# Nanobody variants against a bacterial Fido domain-containing protein

Target, the Fido domain-containing protein: MTWDWIQPSVVYAIHDKQLAEHGGAAGIKDRNLIESALARPQQRATYGNPPPDAADLAAAYAFGIVRNHGFNDGNKRIAWILARLFLALNKCTLQFDQSEAYTTMMSLSAGNLGEQEFAEWLRQRIV

Starting nanobody (VHH): DVQLVESGGGLVQPGGSLRLSCAASGFTPSTIAVGWFRQAPGKEREFIGAIILMIDVAYYEVSEKGRFTISRDNSKNTLYLQMNSLRPEDTAVYYCAADRRLRYTSGWDYWGQGTLVTVSS

In silico complex, binder last:
């Protein structure tokens, strides 16, 4: 299966918009951590067994961003945006309740929800 | 079906400004981005920038150096290209385009007819 990946330039544009809208500490804590997080889904697609589906890869994006914490601020918000964008790029329609998504992302960020559990949460909401 | 109609092109003096409009209709949930390209006489069509509709984030080709700004009026389904500090080399046909993928190439899915911008004294 051929996947449409999110380009790093788009990720940085998302971050710039998040700072403009929400404020917070400017800048990037560690660009290498961001690039590592963005590489994770592509590694899963190449080497994963069993092969990942769209939900697995969207979850890999989100988990990588929150785990690596490469931005000074907004990692949780960026992670959620990347999961949604990846699904949309790959022709998956996600339907979700806003307050449920918020608490789910809080749990993922806090380490109370694992990557596979988040992938399943997404999978159940792909229509 | 997706339809894109550009307007606002014309003759402008060097150093001037111009705002192009793209009236858009027929977007589906699979429509990811809408953006601007241009083609100068004798040159290949080049990407200027786009908005990712789902998140309302604009991104640009690095060589444009911020002279151009892309924005959108959600209430009117209109995309704008604000062009400042125009130079004769900006003379081109400007195209509005929409895509189901985030690509820099001219292989986008839907295209307008284009609007001519001439920068000359």
């Amino acid at each position: 299966m051929t996947w449409d990946w999110i380009q790093p330039s788009v990720v940085y544009a998302i971050h710039d918009k998040q700072l403009a809208e929400h404020g917070g500490a400017a800048g990037i804590k560690d660009r290498n951590l961001i690039e590592s997080a963005l590489a994770r889904p592509q590694q899963r697609a190449t080497y994963g067994n069993p092969p990942p589906d769209a939900a697995d890869l969207a979850a890999a994006y989100a988990f990588g961003i929150v785990r690596n914490h490469g931005f000074n601020d907004g990692n949780k918000r960026i992670a959620w945006i990347l999961a949604r964008l990846f699904l949309a790029l790959n022709k998956c329609t996600l339907q979700f309740d806003q307050s449920e998504a918020y608490t789910t992302m809080m749990s993922l960020s806090a380490g109370n929800l694992g990557e596979q559990e988040f992938a399943e949460w997404l999978r159940q909401r792909i229509v | 079906d997706v339809q894109l109609v550009e307007s606002g092109g014309g003759l402008v003096q060097p150093g001037g400004s111009l705002r192009l409009s793209c009236a858009a209709s027929g977007f589906t949930p699979s429509t990811i981005a809408v953006g601007w390209f241009r083609q100068a006489p004798g040159k290949e069509r080049e990407f200027i920038g786009a908005i990712i509709l789902m998140i309302d984030v604009a991104y640009y080709e690095v060589s444009e150096k911020g002279r151009f700004t892309i924005s959108r009026d959600n209430s009117k389904n209109t995309l704008y290209l604000q062009m400042n500090s125009l130079r004769p080399e900006d003379t081109a046909v400007y195209y509005c385009a929409a895509d189901r993928r985030l690509r820099y190439t001219s292989g986008w899915d839907y295209w307008g007819q284009g609007t001519l911008v001439t920068v000359s004294s």

The site was a largely helical, hydrophobic surface formed by target V10, A13, I14, I81, L85, A88 and L89, with polar and charged groups from target D4, Q7, S9, K17 and R84. The nanobody met it mainly through CDR2, with support from CDR1 and CDR3.

All structures and binding effects were computational predictions, with no experimental measurements behind them. Numbering is sequential along each chain and follows no antibody scheme. Residues belong to the nanobody unless marked as the target's. Each step was compared with the template, the best design up to that point.

## Step 1: M54->E + I55->M + Y104->N

M54 lay against target R84 and L85, I55 against target I14 and I81, and Y104 hydrogen-bonded to target Q7 and S9. After these mutations, predicted affinity was far lower, and the template was kept. No reliable binding arrangement emerged. A charge beside target L85 may have been costly, but the mutations were not separated.

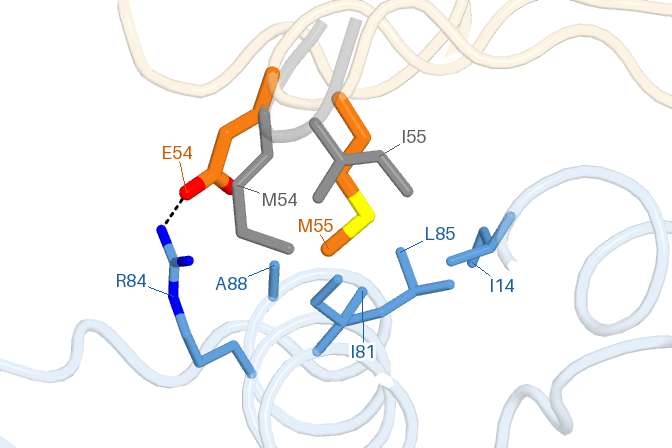
I55->M and M54->E near target I14, I81, R84, L85 and A88, with old side chains gray, new ones orange and target residues blue. Each close-up shows one of several predicted models, with close polar atoms joined by dashes; the discussion ignores those that don't recur across predictions.

## Step 2: R101->G

R101 in CDR3 formed a salt bridge with target D4. When modeled, its replacement appeared to leave binding essentially unaffected, and the template was kept. Glycine lost the bridge and only grazed target L89. The ion pair probably contributed little, as is common when water competes for both charges.

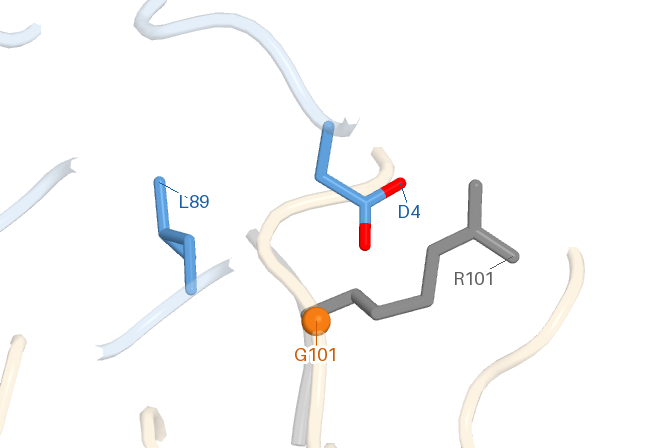
R101->G with target D4 and L89.

## Step 3: I55->E + D56->E + L102->G

I55 contacted target I14 and I81, D56 paired with target K17, and L102 rested on target L89. The variant's predicted affinity sank far below the template's, so it was dropped. It could not be placed reliably on the target. Replacing hydrophobic side chains with a charge and a glycine plausibly undermined the packing.

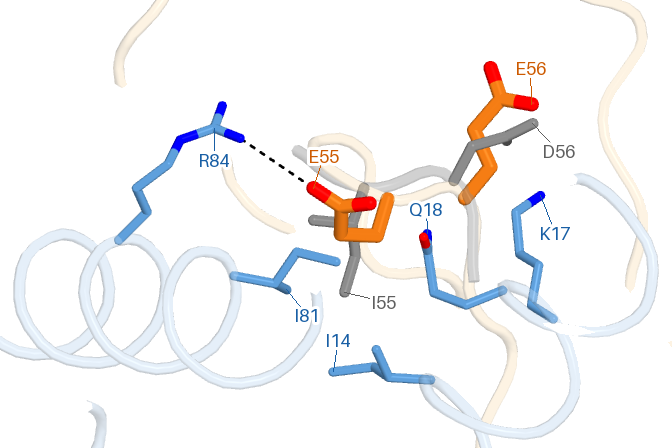
I55->E and D56->E with target I14, K17, Q18, I81 and R84.

## Step 4: I32->W + I52->V + Y104->P

I32 in CDR1 touched target A88 and L89, I52 in CDR2 touched target V10 and L85, and Y104 bonded to target Q7 and S9. Set against the template, the variant's computed binding was about the same, and it was not adopted. W32 kept the same partners, V52 reached only target V10, and P104 touched target Q7 without hydrogen bonds. The lost contacts seemed dispensable, unless the larger tryptophan compensated.

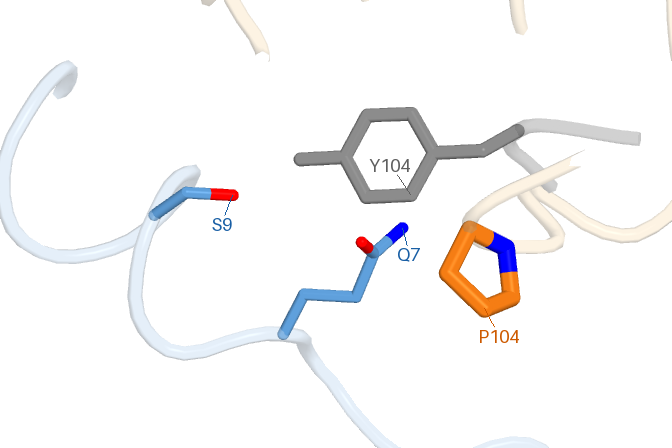
Y104->P with target Q7 and S9.

## Step 5: D56->G + R101->G + W108->H

D56 and R101 formed salt bridges with target K17 and D4, respectively, while W108 in CDR3 had no stable target contact. Applied to the template, the mutations favored predicted binding, and all were carried forward. G56 kept the backbone hydrogen bond to target K17, G101 grazed target L89, and H108 made no lasting contact. Both salt bridges and the bond from Y104 to target S9 were gone, so the contacts did not explain the gain.

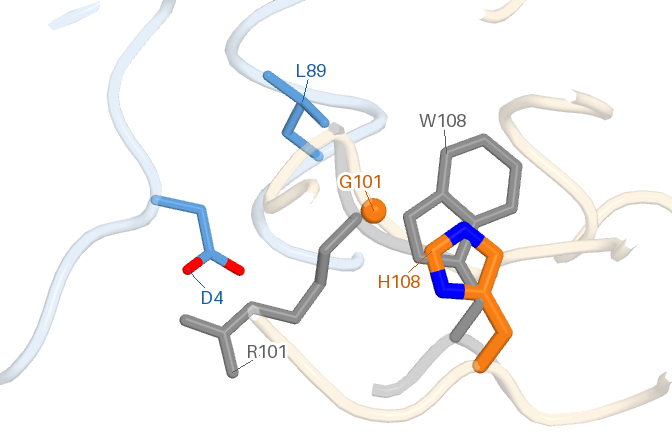
R101->G and W108->H with target D4 and L89.

## Step 6: V34->M + G101->R + Y104->I

V34 in CDR1 had no stable target contact, G101 grazed target L89, and Y104 leaned on target Q7. The mutations compromised predicted affinity and were dropped. M34 stayed off the interface, R101 touched target D4 without a salt bridge, and I104 still met target Q7. I55 lost a backbone hydrogen bond to target K17, suggesting a shift in how CDR2 sat.

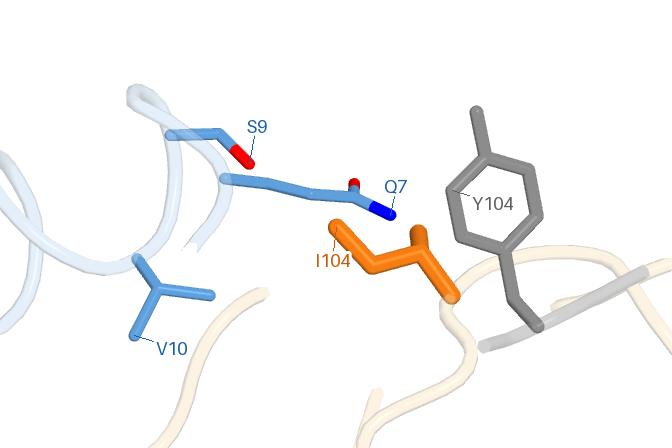
Y104->I with target Q7, S9 and V10.

## Step 7: M54->D + I55->L + Y59->L

Within CDR2, M54 contacted target R84 and L85, I55 target I14 and I81, and Y59 target V10. After the mutations, computed affinity was far lower, and the template stood. No dependable complex was obtained. As in step 1, an acid at 54 came with a reshaped side chain at 55, and either could have spoiled the fit.

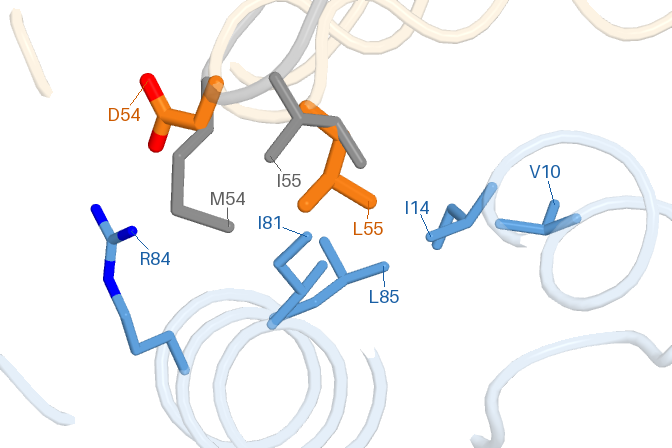
I55->L and M54->D, with the variant laid onto the template's pose, beside target V10, I14, I81, R84 and L85.

## Step 8: I32->M + G56->D + Y104->H

I32 sat against target A88 and L89, the G56 backbone bonded to target K17, and Y104 contacted target Q7. The modeled combination appeared to enhance binding and became the template. M32 kept the same partners, D56 regained the salt bridge to target K17, and H104 only brushed target Q7. The bridge or methionine's flexibility may have helped, though neither was tested alone.

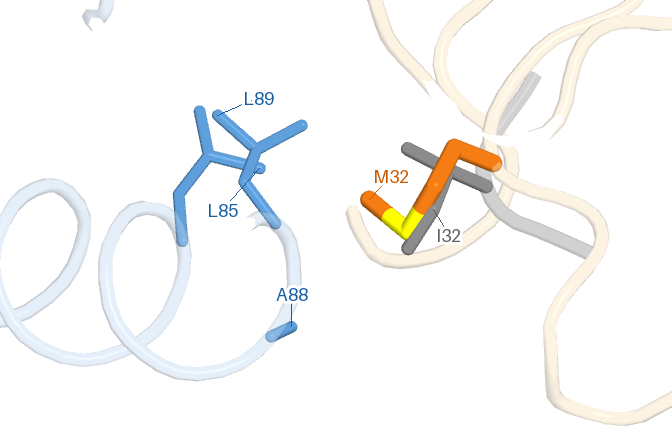
I32->M with target L85, A88 and L89.

## Step 9: I55->V

I55 spanned target I14 and I81. The variant's predicted affinity fell below the template's, and isoleucine stayed. Valine, one carbon smaller, reached only target I14, and the backbone hydrogen bond from this position to target K17 disappeared. Isoleucine's extra reach probably helped seat the loop.

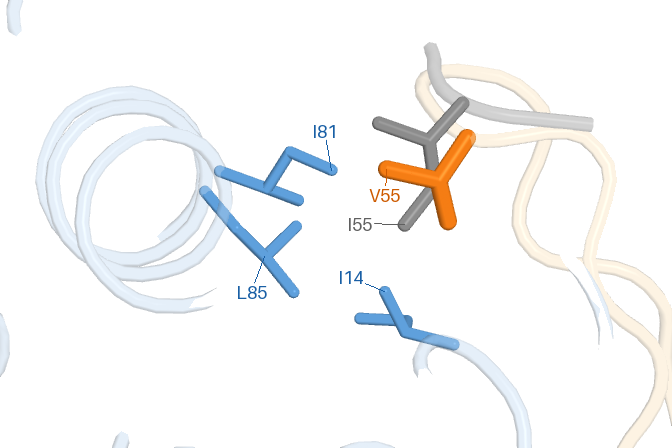
I55->V with target I14, I81 and L85.

## Step 10: M32->I + V57->T + G101->R

M32 contacted target A88 and L89, V57 nestled against target A13, I14 and K17, and G101 grazed target L89. Against the template, computed binding was far inferior, and the variant was dropped. I32 and T57 kept the same neighbors, while R101 touched target D4. Threonine resembles valine in shape, but its hydroxyl may have been costly to bury in these mostly nonpolar surroundings.

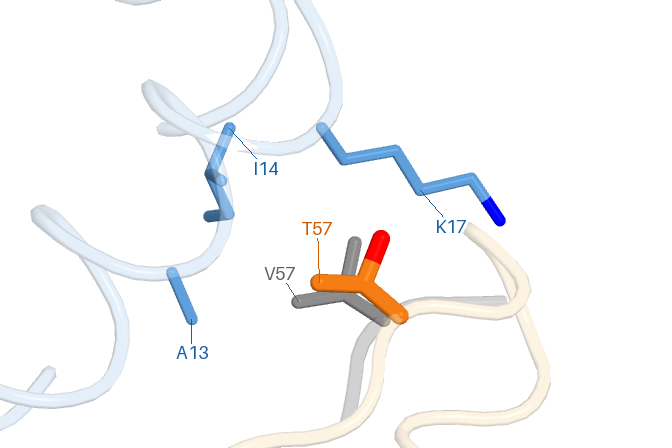
V57->T with target A13, I14 and K17.

## Step 11: M54->Y + V57->I + R103->N

M54 lay on target R84 and L85, V57 on target A13, I14 and K17, and R103 in CDR3 had no stable contact. Applied to the template, the mutations strongly disfavored predicted binding and were not kept. Y54 traded target L85 for A88, I57 retained its partners, and N103 brushed target Q7. Added bulk at either CDR2 position may have crowded the interface.

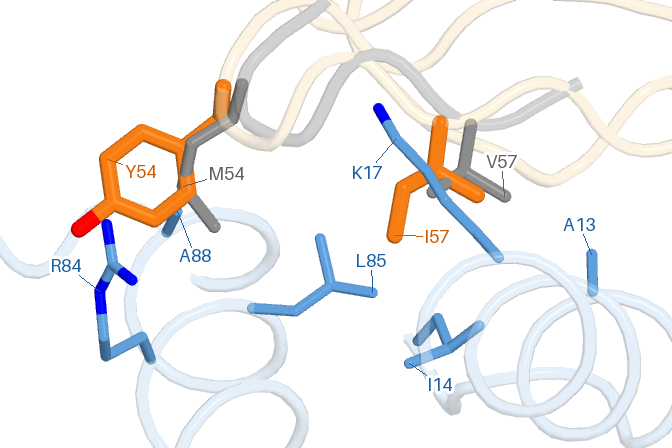
V57->I and M54->Y with target A13, I14, K17, R84, L85 and A88.

## Step 12: H104->F

H104 made only glancing contact with target Q7. The mutation boosted predicted affinity and entered the template. F104 had no persistent target contact, so direct packing did not explain the gain. The nonpolar ring may instead have favored a useful CDR3 conformation.

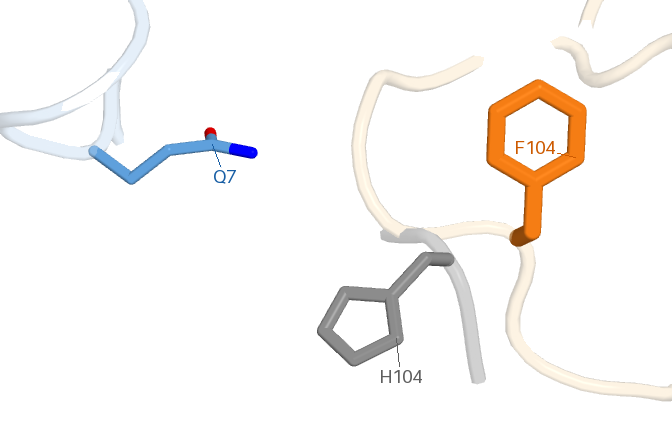
H104->F with target Q7.

## Step 13: V57->L

V57 rested against target A13, I14 and K17. After the mutation, predicted affinity was lower, and valine stayed. Leucine touched the same residues, but D56 lost its salt bridge to target K17 and L102 its contact with target V10. The longer side chain probably nudged the nanobody out of position.

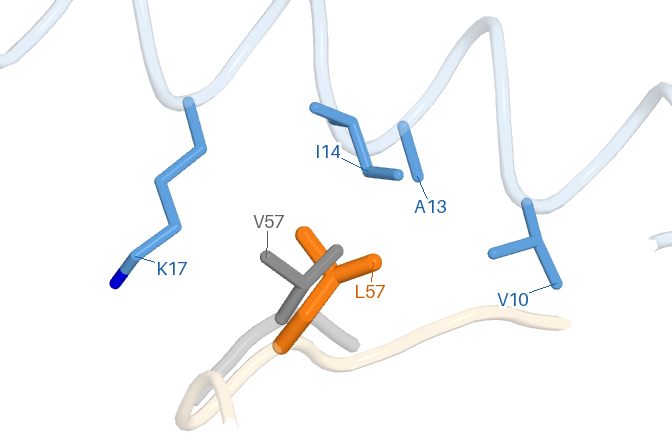
V57->L with target V10, A13, I14 and K17.

## Step 14: M32->I + D56->G + T105->N

M32 touched target A88 and L89, D56 paired with target K17, and T105 in CDR3 had no stable contact. In the model, the combination appeared to leave binding about the same, and the template was kept. I32 retained its partners, G56 kept only the backbone bond, and N105 stayed off the interface. L102 now rested against target Q7 but lost a backbone hydrogen bond to it. Neither methionine nor the salt bridge seemed essential.

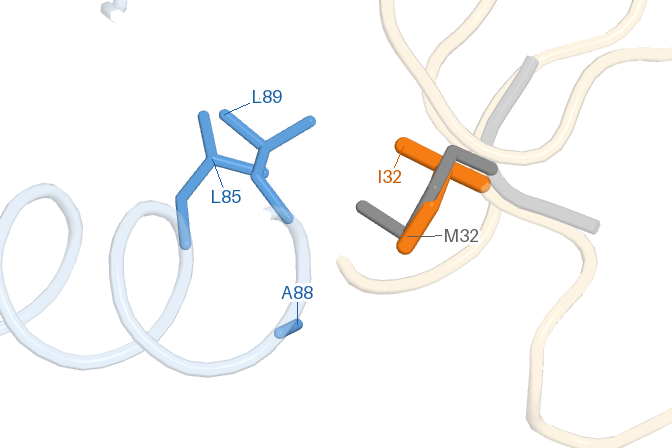
M32->I with target L85, A88 and L89.

## Step 15: T31->I + M32->I + H108->Y

Of these residues, only M32 consistently touched the target, at A88 and L89. The variant's computed affinity dropped far below the template's, and it was set aside. Contacts at the mutated positions were unchanged. Although F104 gained contact with target Q7, I52 lost target V10, and the L102 backbone bond and R103 contact to target Q7 vanished. Since M32->I had been tolerated in step 14, indirect effects from position 31 or 108 seemed likelier.

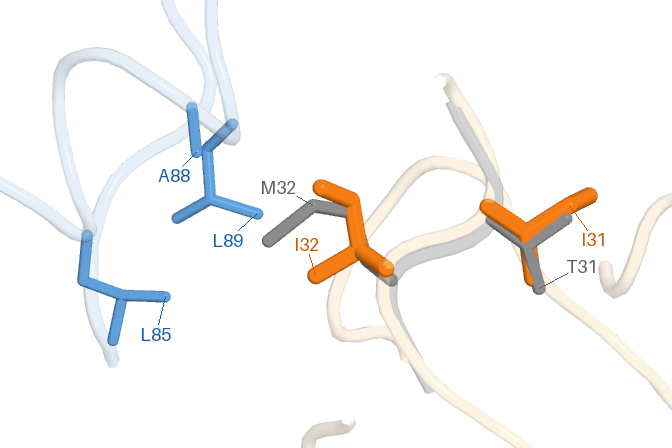
M32->I and T31->I with target L85, A88 and L89.

## Step 16: I55->D + V57->T + G101->K

I55 contacted target I14 and I81, V57 target A13, I14 and K17, and G101 grazed target L89. Compared with the template, predicted binding was far inferior, and the variant was dropped. D55 made only a backbone bond to target K17, while D56 lost its own and T57 no longer touched that lysine. I52 also left target V10 and L85. New contacts, including a K101 salt bridge to target D4 and a Y59 hydrogen bond to target S9, apparently could not replace the hydrophobic packing.

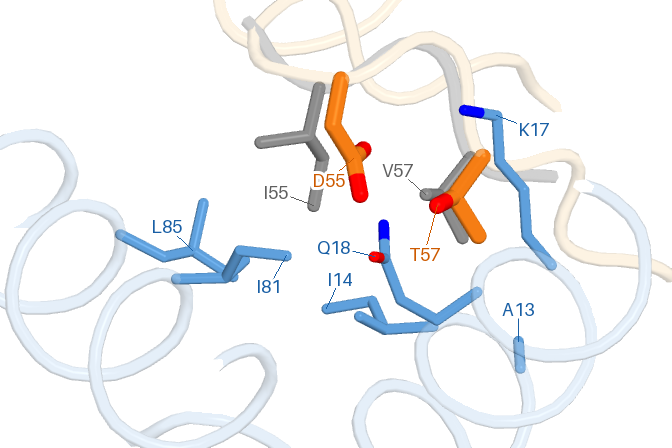
V57->T and I55->D with target A13, I14, K17, Q18, I81 and L85.

## Step 17: I55->V + Y59->N + L102->V

I55 touched target I14 and I81, and Y59 target V10. L102 contacted target V10 and L89, with a backbone bond to target Q7. Applied to the template, the mutations strongly disfavored modeled binding and were not kept. V55 retained only target I14 and V102 only target L89, while N59 added a hydrogen bond to target S9. R103 gained a salt bridge to target D4, but I52 lost target L85 and D56 its backbone bond to target K17. The smaller side chains probably left the interface underfilled.

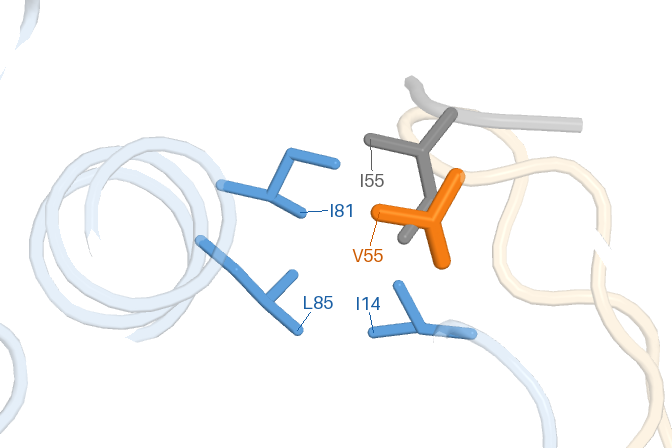
I55->V with target I14, I81 and L85.

## The resulting design

The best design was the template from step 12, which carried I32->M + R101->G + Y104->F + W108->H relative to the start. It was predicted to bind far better than the starting nanobody, with a confidently modeled interface.

Final sequence: DVQLVESGGGLVQPGGSLRLSCAASGFTPSTMAVGWFRQAPGKEREFIGAIILMIDVAYYEVSEKGRFTISRDNSKNTLYLQMNSLRPEDTAVYYCAADRGLRFTSGHDYWGQGTLVTVSS

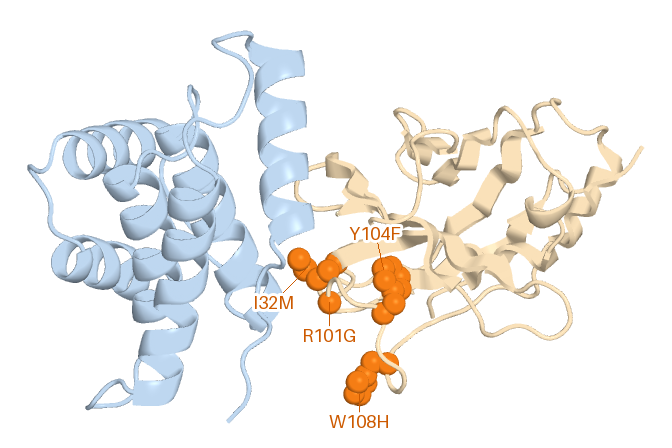
The whole final complex, with the target pale blue, the nanobody pale orange and side chains that differ from the start as orange spheres.

## What this target wants from a binder

The predictions favored a closely fitted hydrophobic CDR2: I52 on target V10 and L85, M54 on target R84 and L85, I55 on target I14 and I81, V57 on target A13, I14 and K17, and Y59 on target V10. Single mutations gave the clearest evidence, preferring isoleucine to valine at 55 and valine to leucine at 57. L102 on target V10 and L89 extended the patch, as did position 32 on target A88 and L89, where several hydrophobic side chains seemed acceptable.

The best model also had backbone hydrogen bonds from D56 to target K17 and from L102 to target Q7, whereas salt bridges looked optional. Glycine sufficed at 101, and phenylalanine was preferred to histidine at 104 despite lacking a stable contact.

The predictions disfavored variants with acids at 54 or 55, threonine at 57, extra bulk at 54 or 57, or a smaller residue at 102, although most of that evidence came from combined mutations. Above all, they argued against giving up hydrophobic fit in exchange for polar contacts at the rim.